Q: The target is a DUF4399 domain-containing protein from Gammaproteobacteria, and the binder is a nanobody.

Target sequence: MKHSLLIKTLFAATLGLMFSLSSYAYGHAHVSIAYPKDGAVVQSPVVVKFSLEGMTLAPAGTGGPNSGHHHLIVDGELPDLKKPMGGSVTHFGKAQSETVLELAPGKHTLQLILGDKTHTPHMEPVISKKITITVK

Starting design: QVQLQESGGGLVQAGGSLRLSCAASGSFFSKFDLGWYRQAPGKLRELVAAILIFGGNEYADSVKGRFTISRDNAKNTVYLQMNSLKAEDTAVYYCNAEVFIGLRRYDYWGQGTQVTVSS

The predicted pose of the binder on its target:
Amino acid sequence: MKHSLLIKTLFAATLGLMFSLSSYAYGHAHVSIAYPKDGAVVQSPVVVKFSLEGMTLAPAGTGGPNSGHHHLIVDGELPDLKKPMGGSVTHFGKAQSETVLELAPGKHTLQLILGDKTHTPHMEPVISKKITITVK
Amino acid sequence: QVQLQESGGGLVQAGGSLRLSCAASGSFFSKFDLGWYRQAPGKLRELVAAILIFGGNEYADSVKGRFTISRDNAKNTVYLQMNSLKAEDTAVYYCNAEVFIGLRRYDYWGQGTQVTVSS
């Protein structure tokens, strides 16, 4: 396992380079809300699962140019894409990919945006579709 | 209110090991995302390791394979096992506990414990 991990760590570092080079070659990172689905009817507390492809998930304050961490927008608009994101979004600076929200009954919108190590959206912003859910 | 108290820091020679502990007061320990951060003089505080309620453990690249984070919910304690220590690991180490309630993020910090790695 650990020798396989060392080979896989070198391979993962190579894959990390390939993901950085592949971010150049693919030309896109993609983020989505894996759960709940757009249009879902759910109960609070609401489990929300994030999905990120084409970019390395890294904690705040760390990571290279093709890395970031999730920021969640609930019932709001996109922030200024050229400035560090502030209190209008919930940031997940320990590289979390899942959370649980306490939401009042009714309709809510959810949307993800990636921030770099300084909580600033990338030059090519990585933004999910906005979904609408109904909380019973 | 949550209070965090680190222990286990000290002076250690390069190649040595230390185990940091962080005891938490209050309720809801099992619901926290927990982390160890460090800050060297003149540098920004950085995440070293995290243990998440949802998902696995996270590590800074510089400590992967050398450091291990673990938690004991019965003792309300989070640990950082630090092996193969290097001079660049010298820093004040801080325990952090984070919880999301509603749309708000709350976090709590310990006062820190010094780790000094001599050559």
């Amino acid at each position: 396992m650990k020798h396989s991990l060392l080979i896989k760590t070198l391979f993962a570092a190579t894959l990390g380079l390939m993901f950085s080079l592949s971010s150049y070659a693919y030309g896109h990172a993609h983020v989505s809300i894996a759960y709940p689905k757009d249009g879902a009817v759910v109960q609070s507390p609401v489990v929300v699962k994030f999905s990120l492809e084409g970019m390395t998930l890294a904690p705040a304050g760390t990571g290279g140019p093709n890395s970031g961490h999730h920021h969640l927008i609930v019932d709001g608009e996109l922030p200024d894409l050229k400035k560090p994101m502030g209190g209008s979004v919930t940031h997940f600076g320990k590289a979390q990919s899942e959370t649980v929200l306490e939401l009042a009954p009714g309709k809510h919108t959810l949307q993800l945006i990636l921030g770099d190590k300084t909580h600033t959206p990338h030059m090519e912003p990585v933004i999910s579709k906005k979904i609408t859910i109904t909380v019973k | 209110q949550v209070q965090l108290q680190e222990s286990g820091g000290g002076l250690v020679q390069a190649g040595g090991s230390l185990r940091l502990s962080c005891a938490a007061s209050g309720s809801f320990f099992s619901k926290f995302d927990l982390g160890w951060y460090r800050q060297a003089p003149g540098k920004l505080r950085e995440l070293v390791a995290a243990i998440l309620i949802f998902g696995g453990n996270e590590y800074a690249d510089s400590v992967k394979g050398r450091f291990t984070i673990s938690r004991d919910n019965a003792k309300n304690t989070v640990y950082l096992q630090m092996n193969s220590l290097k001079a660049e690991d010298t820093a004040v180490y801080y325990c952090n506990a984070e919880v999301f309630i509603g749309l708000r993020r709350y976090d709590y910090w310990g006062q820190g414990t010094q780790v000094t790695v001599s050559s």

How does the nanobody sit?

A: With each chain numbered sequentially, binder Y37, L47, A50, L52, N96 and E98 surround target K94. Binder D33, L52 and E98 meet target Q96, F54 in CDR2 lies against a target strand, and CDR3 reaches target V74 and T90 to F92. These structures, and every gain or loss in binding, are computational estimates rather than measurements.

Q: Binder L103 rests against target V74 and hydrogen-bonds through its backbone to target T90. Does the L103→V mutant show enhanced affinity over the starting design?

A: Yes, predicted affinity is enhanced, and this becomes the parent sequence. Valine keeps both contacts. Its compact, branched side chain may fit better, though the contacts alone don't explain the gain.

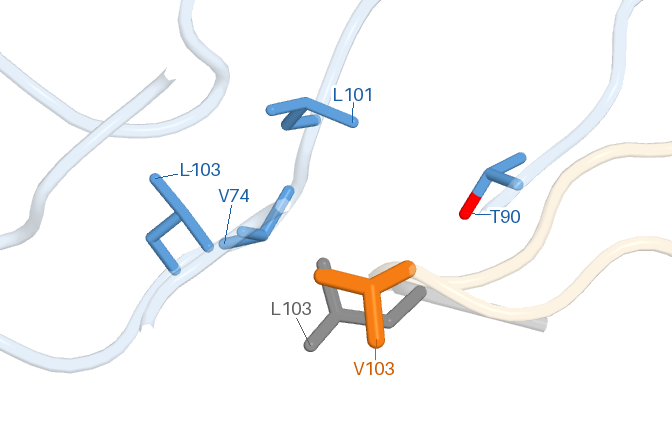
Binder L103→V beside target V74 and T90, with the old side chain gray, the new one orange and target residues blue. Here and below, any dashes link polar atoms that lie close in one sampled model; only those that persist from model to model count as bonds in the text.

Q: Binder R105 lies against target H91 and hydrogen-bonds to it. Does R105→Q enhance binding?

A: No, it sharply reduces predicted binding, so arginine stays. Glutamine only grazes target T90 and H91, probably because it lacks arginine's reach and broad, flat end group.

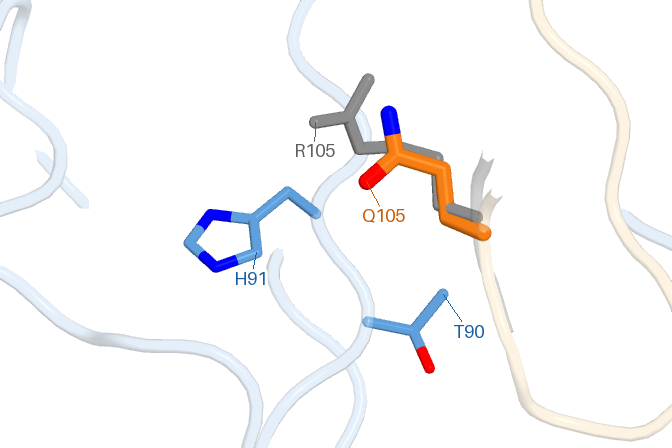
Binder R105→Q beside target T90 and H91.

Q: Binder L52 touches target K94 and Q96. Suppose someone swaps in L52→Y + R105→Y, also changing the partner of target H91. Is that an upgrade?

A: No, a large predicted downgrade, and the parent sequence stands. The mutant has no reliable placement on the target. Rigid rings may fit poorly, but neither substitution can be blamed alone.

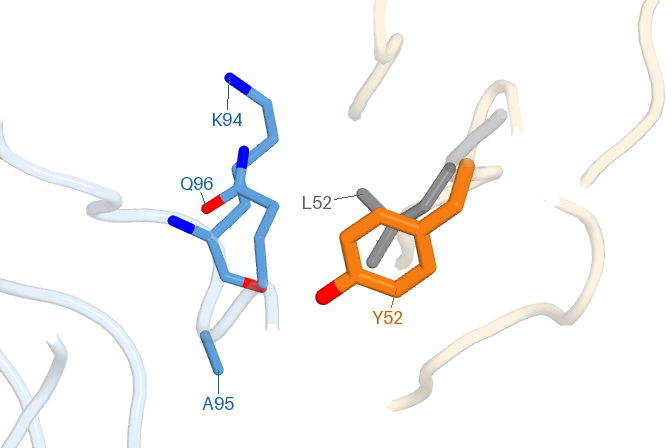
Binder L52→Y overlaid on the parent's pose, near target K94, A95 and Q96.

Q: Binder D33, in CDR1, hydrogen-bonds to target Q96. Which direction does binding move with D33→Y?

A: Steeply downward in the prediction, so aspartate remains. No convincing complex emerges. Tyrosine is probably too large to reproduce the short aspartate's bond to that glutamine.

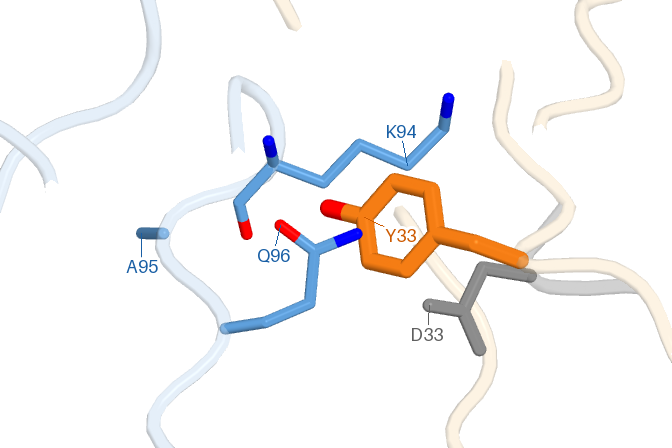
Binder D33→Y overlaid on the parent's pose, near target K94, A95 and Q96.

Q: Binder F100, in CDR3, presses against target T90 and F92. Would F100→D make binding worse or better?

A: Much worse, as modelled, and it is dropped. The binder's position becomes uncertain. Aspartate likely gives up the ring's packing while putting a charge beside an aromatic surface, where shedding water is costly.

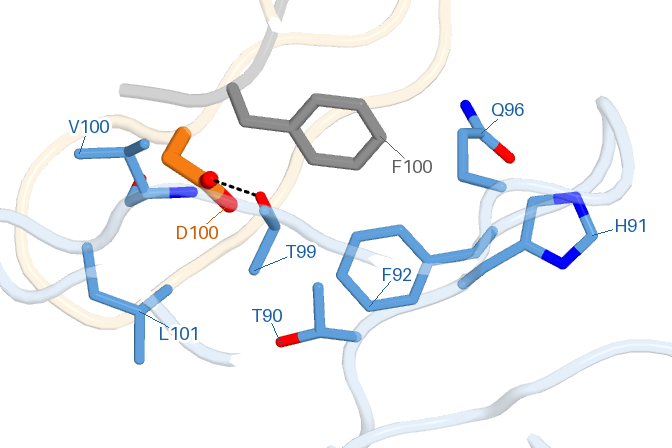
Binder F100→D among target T90, H91 and F92.

Q: Binder E98 forms a salt bridge with target K94 and a hydrogen bond with target Q96, while binder R105 holds target H91. Does E98→R + R105→H show enhanced affinity over the parent sequence?

A: No, computed affinity is greatly diminished, and neither is kept. There is no dependable pose to inspect. Arginine plausibly turns attraction to the lysine into repulsion, although losing R105 may also matter.

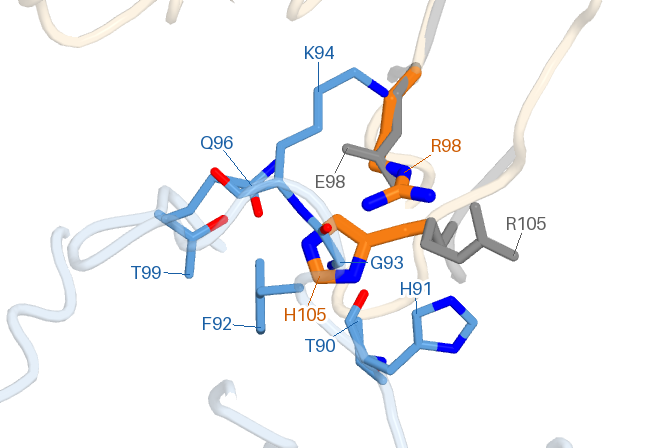
Binder E98→R + R105→H overlaid on the parent's pose, near target H91, K94 and Q96.

Q: Binder F54 covers the target's own E98, T99 and V100. Does F54→I + R105→G, which also removes the side chain facing target H91, enhance binding?

A: No, predicted binding falls greatly, leaving the parent sequence unchanged. The mutant finds no clear seat. Since R105→Q alone is so costly, glycine there could account for this, and isoleucine's own effect remains unknown.

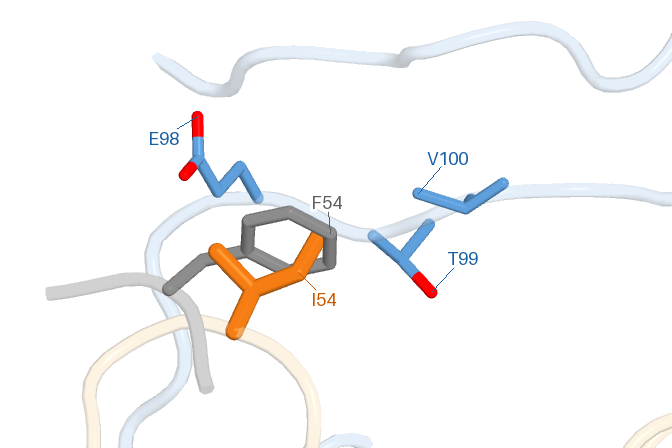
Binder F54→I beside target E98, T99 and V100.

Q: Binder N96, at the base of CDR3, hydrogen-bonds to target K94. Would swapping in N96→F be an upgrade?

A: No, a severe downgrade is expected, so asparagine stays. How this mutant would dock is unresolved. Phenylalanine cannot replace the amide's hydrogen bond and may crowd the space around the lysine.

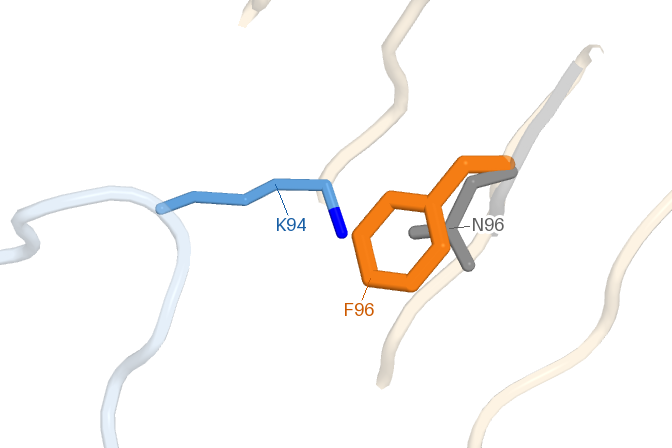
Binder N96→F overlaid on the parent's pose, near target K94.

Q: Binder G55, in CDR2, has no consistent contact with the target. Which way does binding move with G55→E?

A: Upward, by prediction, and E55 joins the parent sequence. It leans on target Q96 and hydrogen-bonds to the target's S97 side chain and the backbone of S97 and E98. The gain likely comes from reaching polar groups that glycine leaves unused.

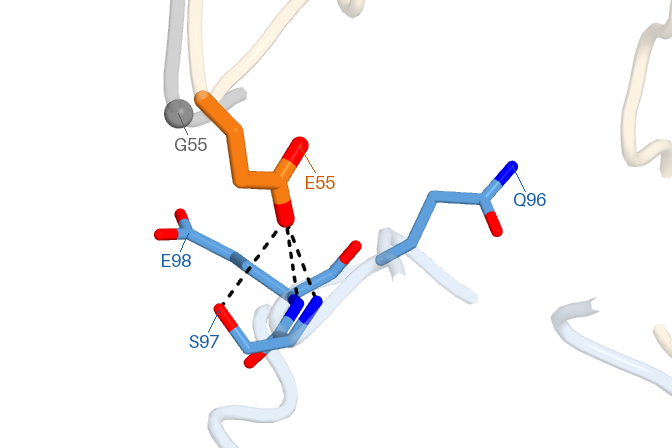
Binder G55→E beside target Q96, S97 and E98.

Q: Binder F54 lies along target E98 to V100, while binder E58, also in CDR2, has no steady partner. Would F54→L + E58→K make binding worse or better?

A: Better, as computed, and both carry forward. Leucine covers the same strand, K58 just brushes target A95, and binder L44 now meets target K117. Binder E55 settles against target S97 but loses its hydrogen bonds to that side chain and to the target E98 backbone, and sits near that glutamate's like charge. Evidently position 54 needs no ring, but these mixed changes don't reveal which substitution helps.

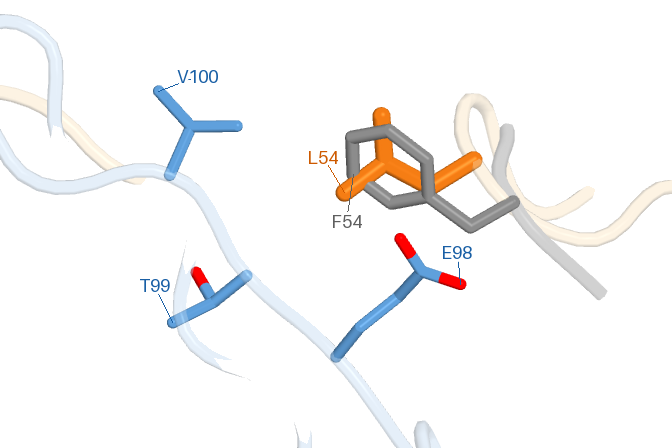
Binder F54→L beside target E98, T99 and V100.

Q: Binder L54 now covers that strand. Does the L54→E mutant show enhanced affinity over the parent sequence?

A: No, modelled affinity is much diminished, so leucine stays. Glutamate loses target T99 and V100 and touches only target E98, another negative charge. Elsewhere, binder G102 loses a backbone hydrogen bond to target E102, though binder R105 regains its bond to target H91 and binder E55 escapes its like-charge contact. Lost nonpolar packing and repulsion at position 54 probably dominate.

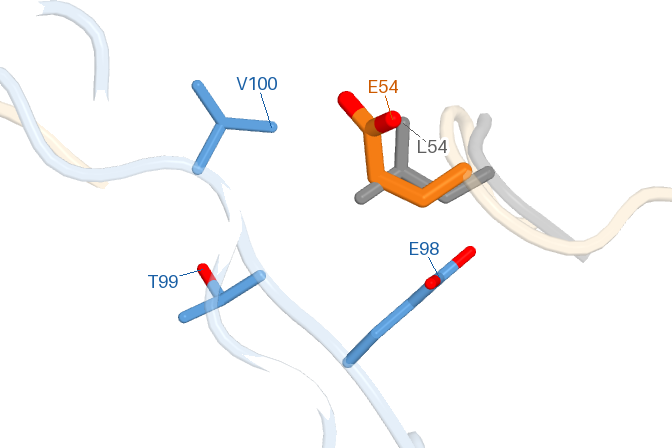
Binder L54→E beside target E98, T99 and V100.

Q: In CDR3, G102 bonds backbone to backbone with target E102, and binder V103 contacts target V74 and T90. Does G102→Y + V103→Q enhance binding?

A: No, it reduces predicted binding, and both are set aside. Tyrosine rests on target E102 without the backbone bond, while glutamine keeps valine's contacts. The loop may need glycine's flexibility, or target V74 may prefer a nonpolar neighbor; this pair can't separate the two.

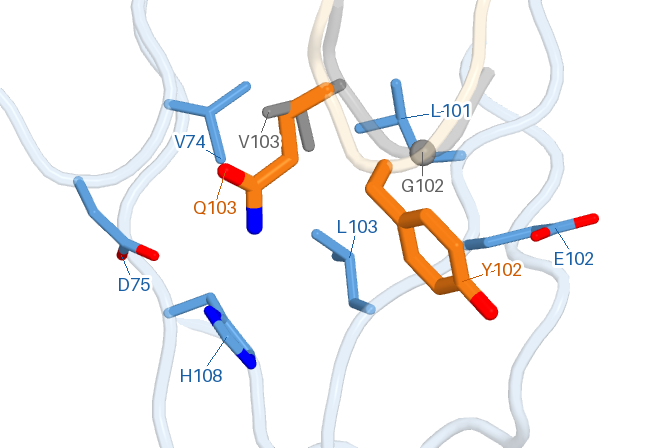
Binder G102→Y + V103→Q near target V74, L101 and E102.

Q: Suppose F100→G removes the binder's ring from target T90 and F92. Is that an upgrade?

A: No, a predicted downgrade, so phenylalanine remains. Glycine makes no lasting contact, and binder R105 shifts its packing from target H91 to T90. Binder E55 gains a bond to the target E98 backbone, and binder E98 presses on target K94, apparently without making up for the ring. The loss is milder than with aspartate in an earlier parent, suggesting that a gap costs less here than a charge.

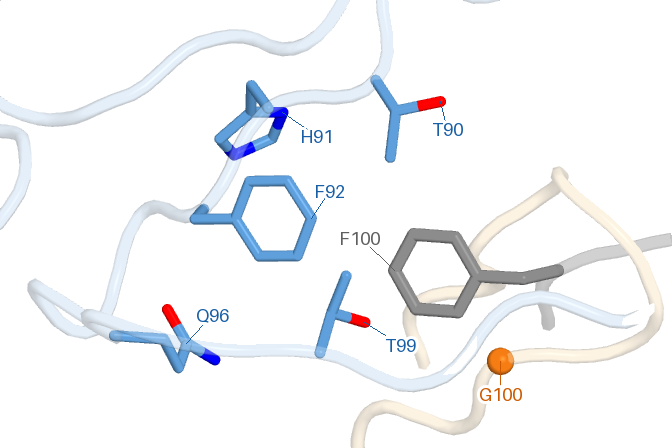
Binder F100→G among target T90, H91 and F92.

Q: Binder L52 flanks target K94 and Q96, and binder N96 hydrogen-bonds to that lysine. Where does binding go with L52→Y + N96→D?

A: Far downward in the prediction, and neither is adopted. No trustworthy arrangement appears. Aspartate might seem suited to lysine, but it could repel binder E98, and tyrosine could crowd the site. Both mutants containing Y52 fare badly, yet neither isolates it.

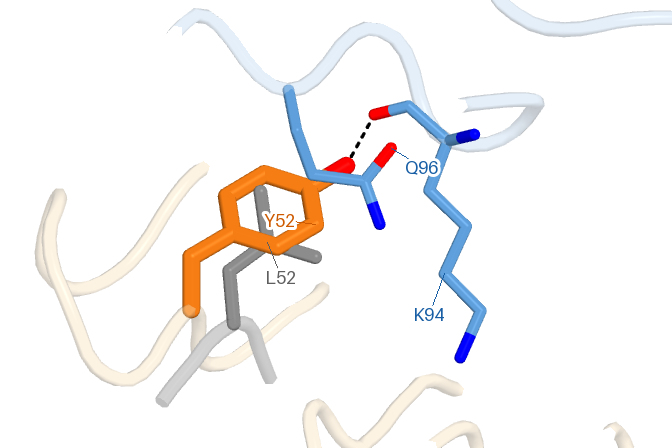
Binder L52→Y beside target K94 and Q96.

Q: Binder D33 bonds to target Q96, and binder L52 touches both that residue and target K94. Hypothetically, would D33→H + L52→D make binding worse or better?

A: Far worse, by the computed estimate, so the parent sequence holds. The binding geometry is too uncertain to assign contacts. The pair may disturb the hydrogen bond and strip away nonpolar packing together.

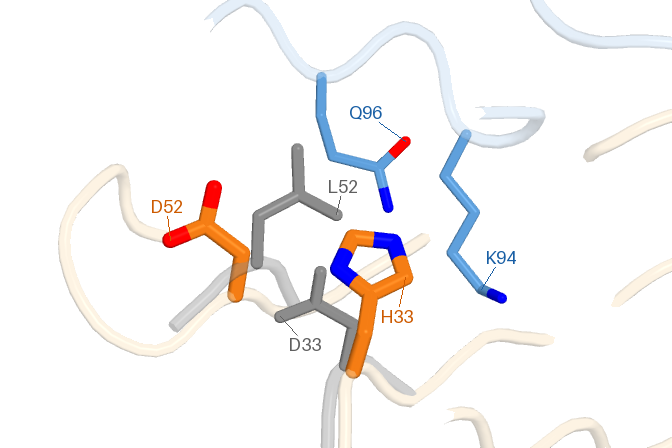
Binder D33→H + L52→D overlaid on the parent's pose, near target K94 and Q96.

Q: Which design comes out best overall?

A: The one carrying F54→L + G55→E + E58→K + L103→V. It is predicted to bind far better than the start, with a confidently modelled interface.

Final design: QVQLQESGGGLVQAGGSLRLSCAASGSFFSKFDLGWYRQAPGKLRELVAAILILEGNKYADSVKGRFTISRDNAKNTVYLQMNSLKAEDTAVYYCNAEVFIGVRRYDYWGQGTQVTVSS

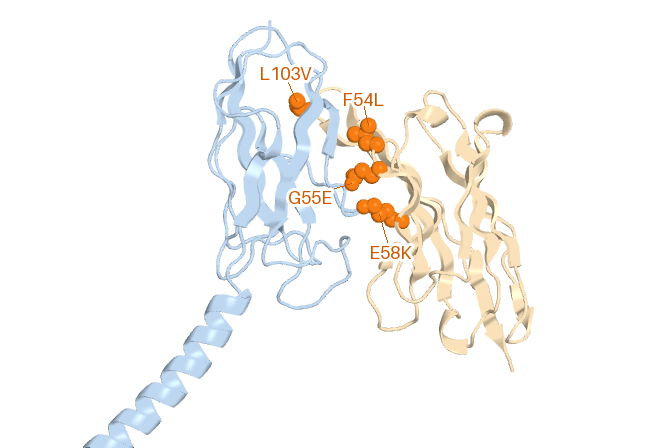
The whole final complex, with the target pale blue, the binder pale orange and side chains that differ from the start as orange spheres.

Q: What does this target want from a binder?

A: The predictions favor a close-fitting polar network around target K94 and Q96: an acid at binder 98, a small amide at 96 and a short acid at 33, with Y37, L47 and L52 packed alongside. Along target S97 to V100, they favor a nonpolar side chain such as leucine at binder 54 and a hydrogen-bonding glutamate at 55, so the same acid can suit one position and not its neighbor.

In CDR3, they favor an aromatic ring at 100 against target F92, valine at 103 against target V74, arginine at 105 against target H91 and, less certainly, glycine at 102. They argue against bulky rings at binder 33 or 96, acids at 54 or 100, and shortening R105. Replacing binder L52 or E98 also looks risky, though that evidence comes only from paired substitutions.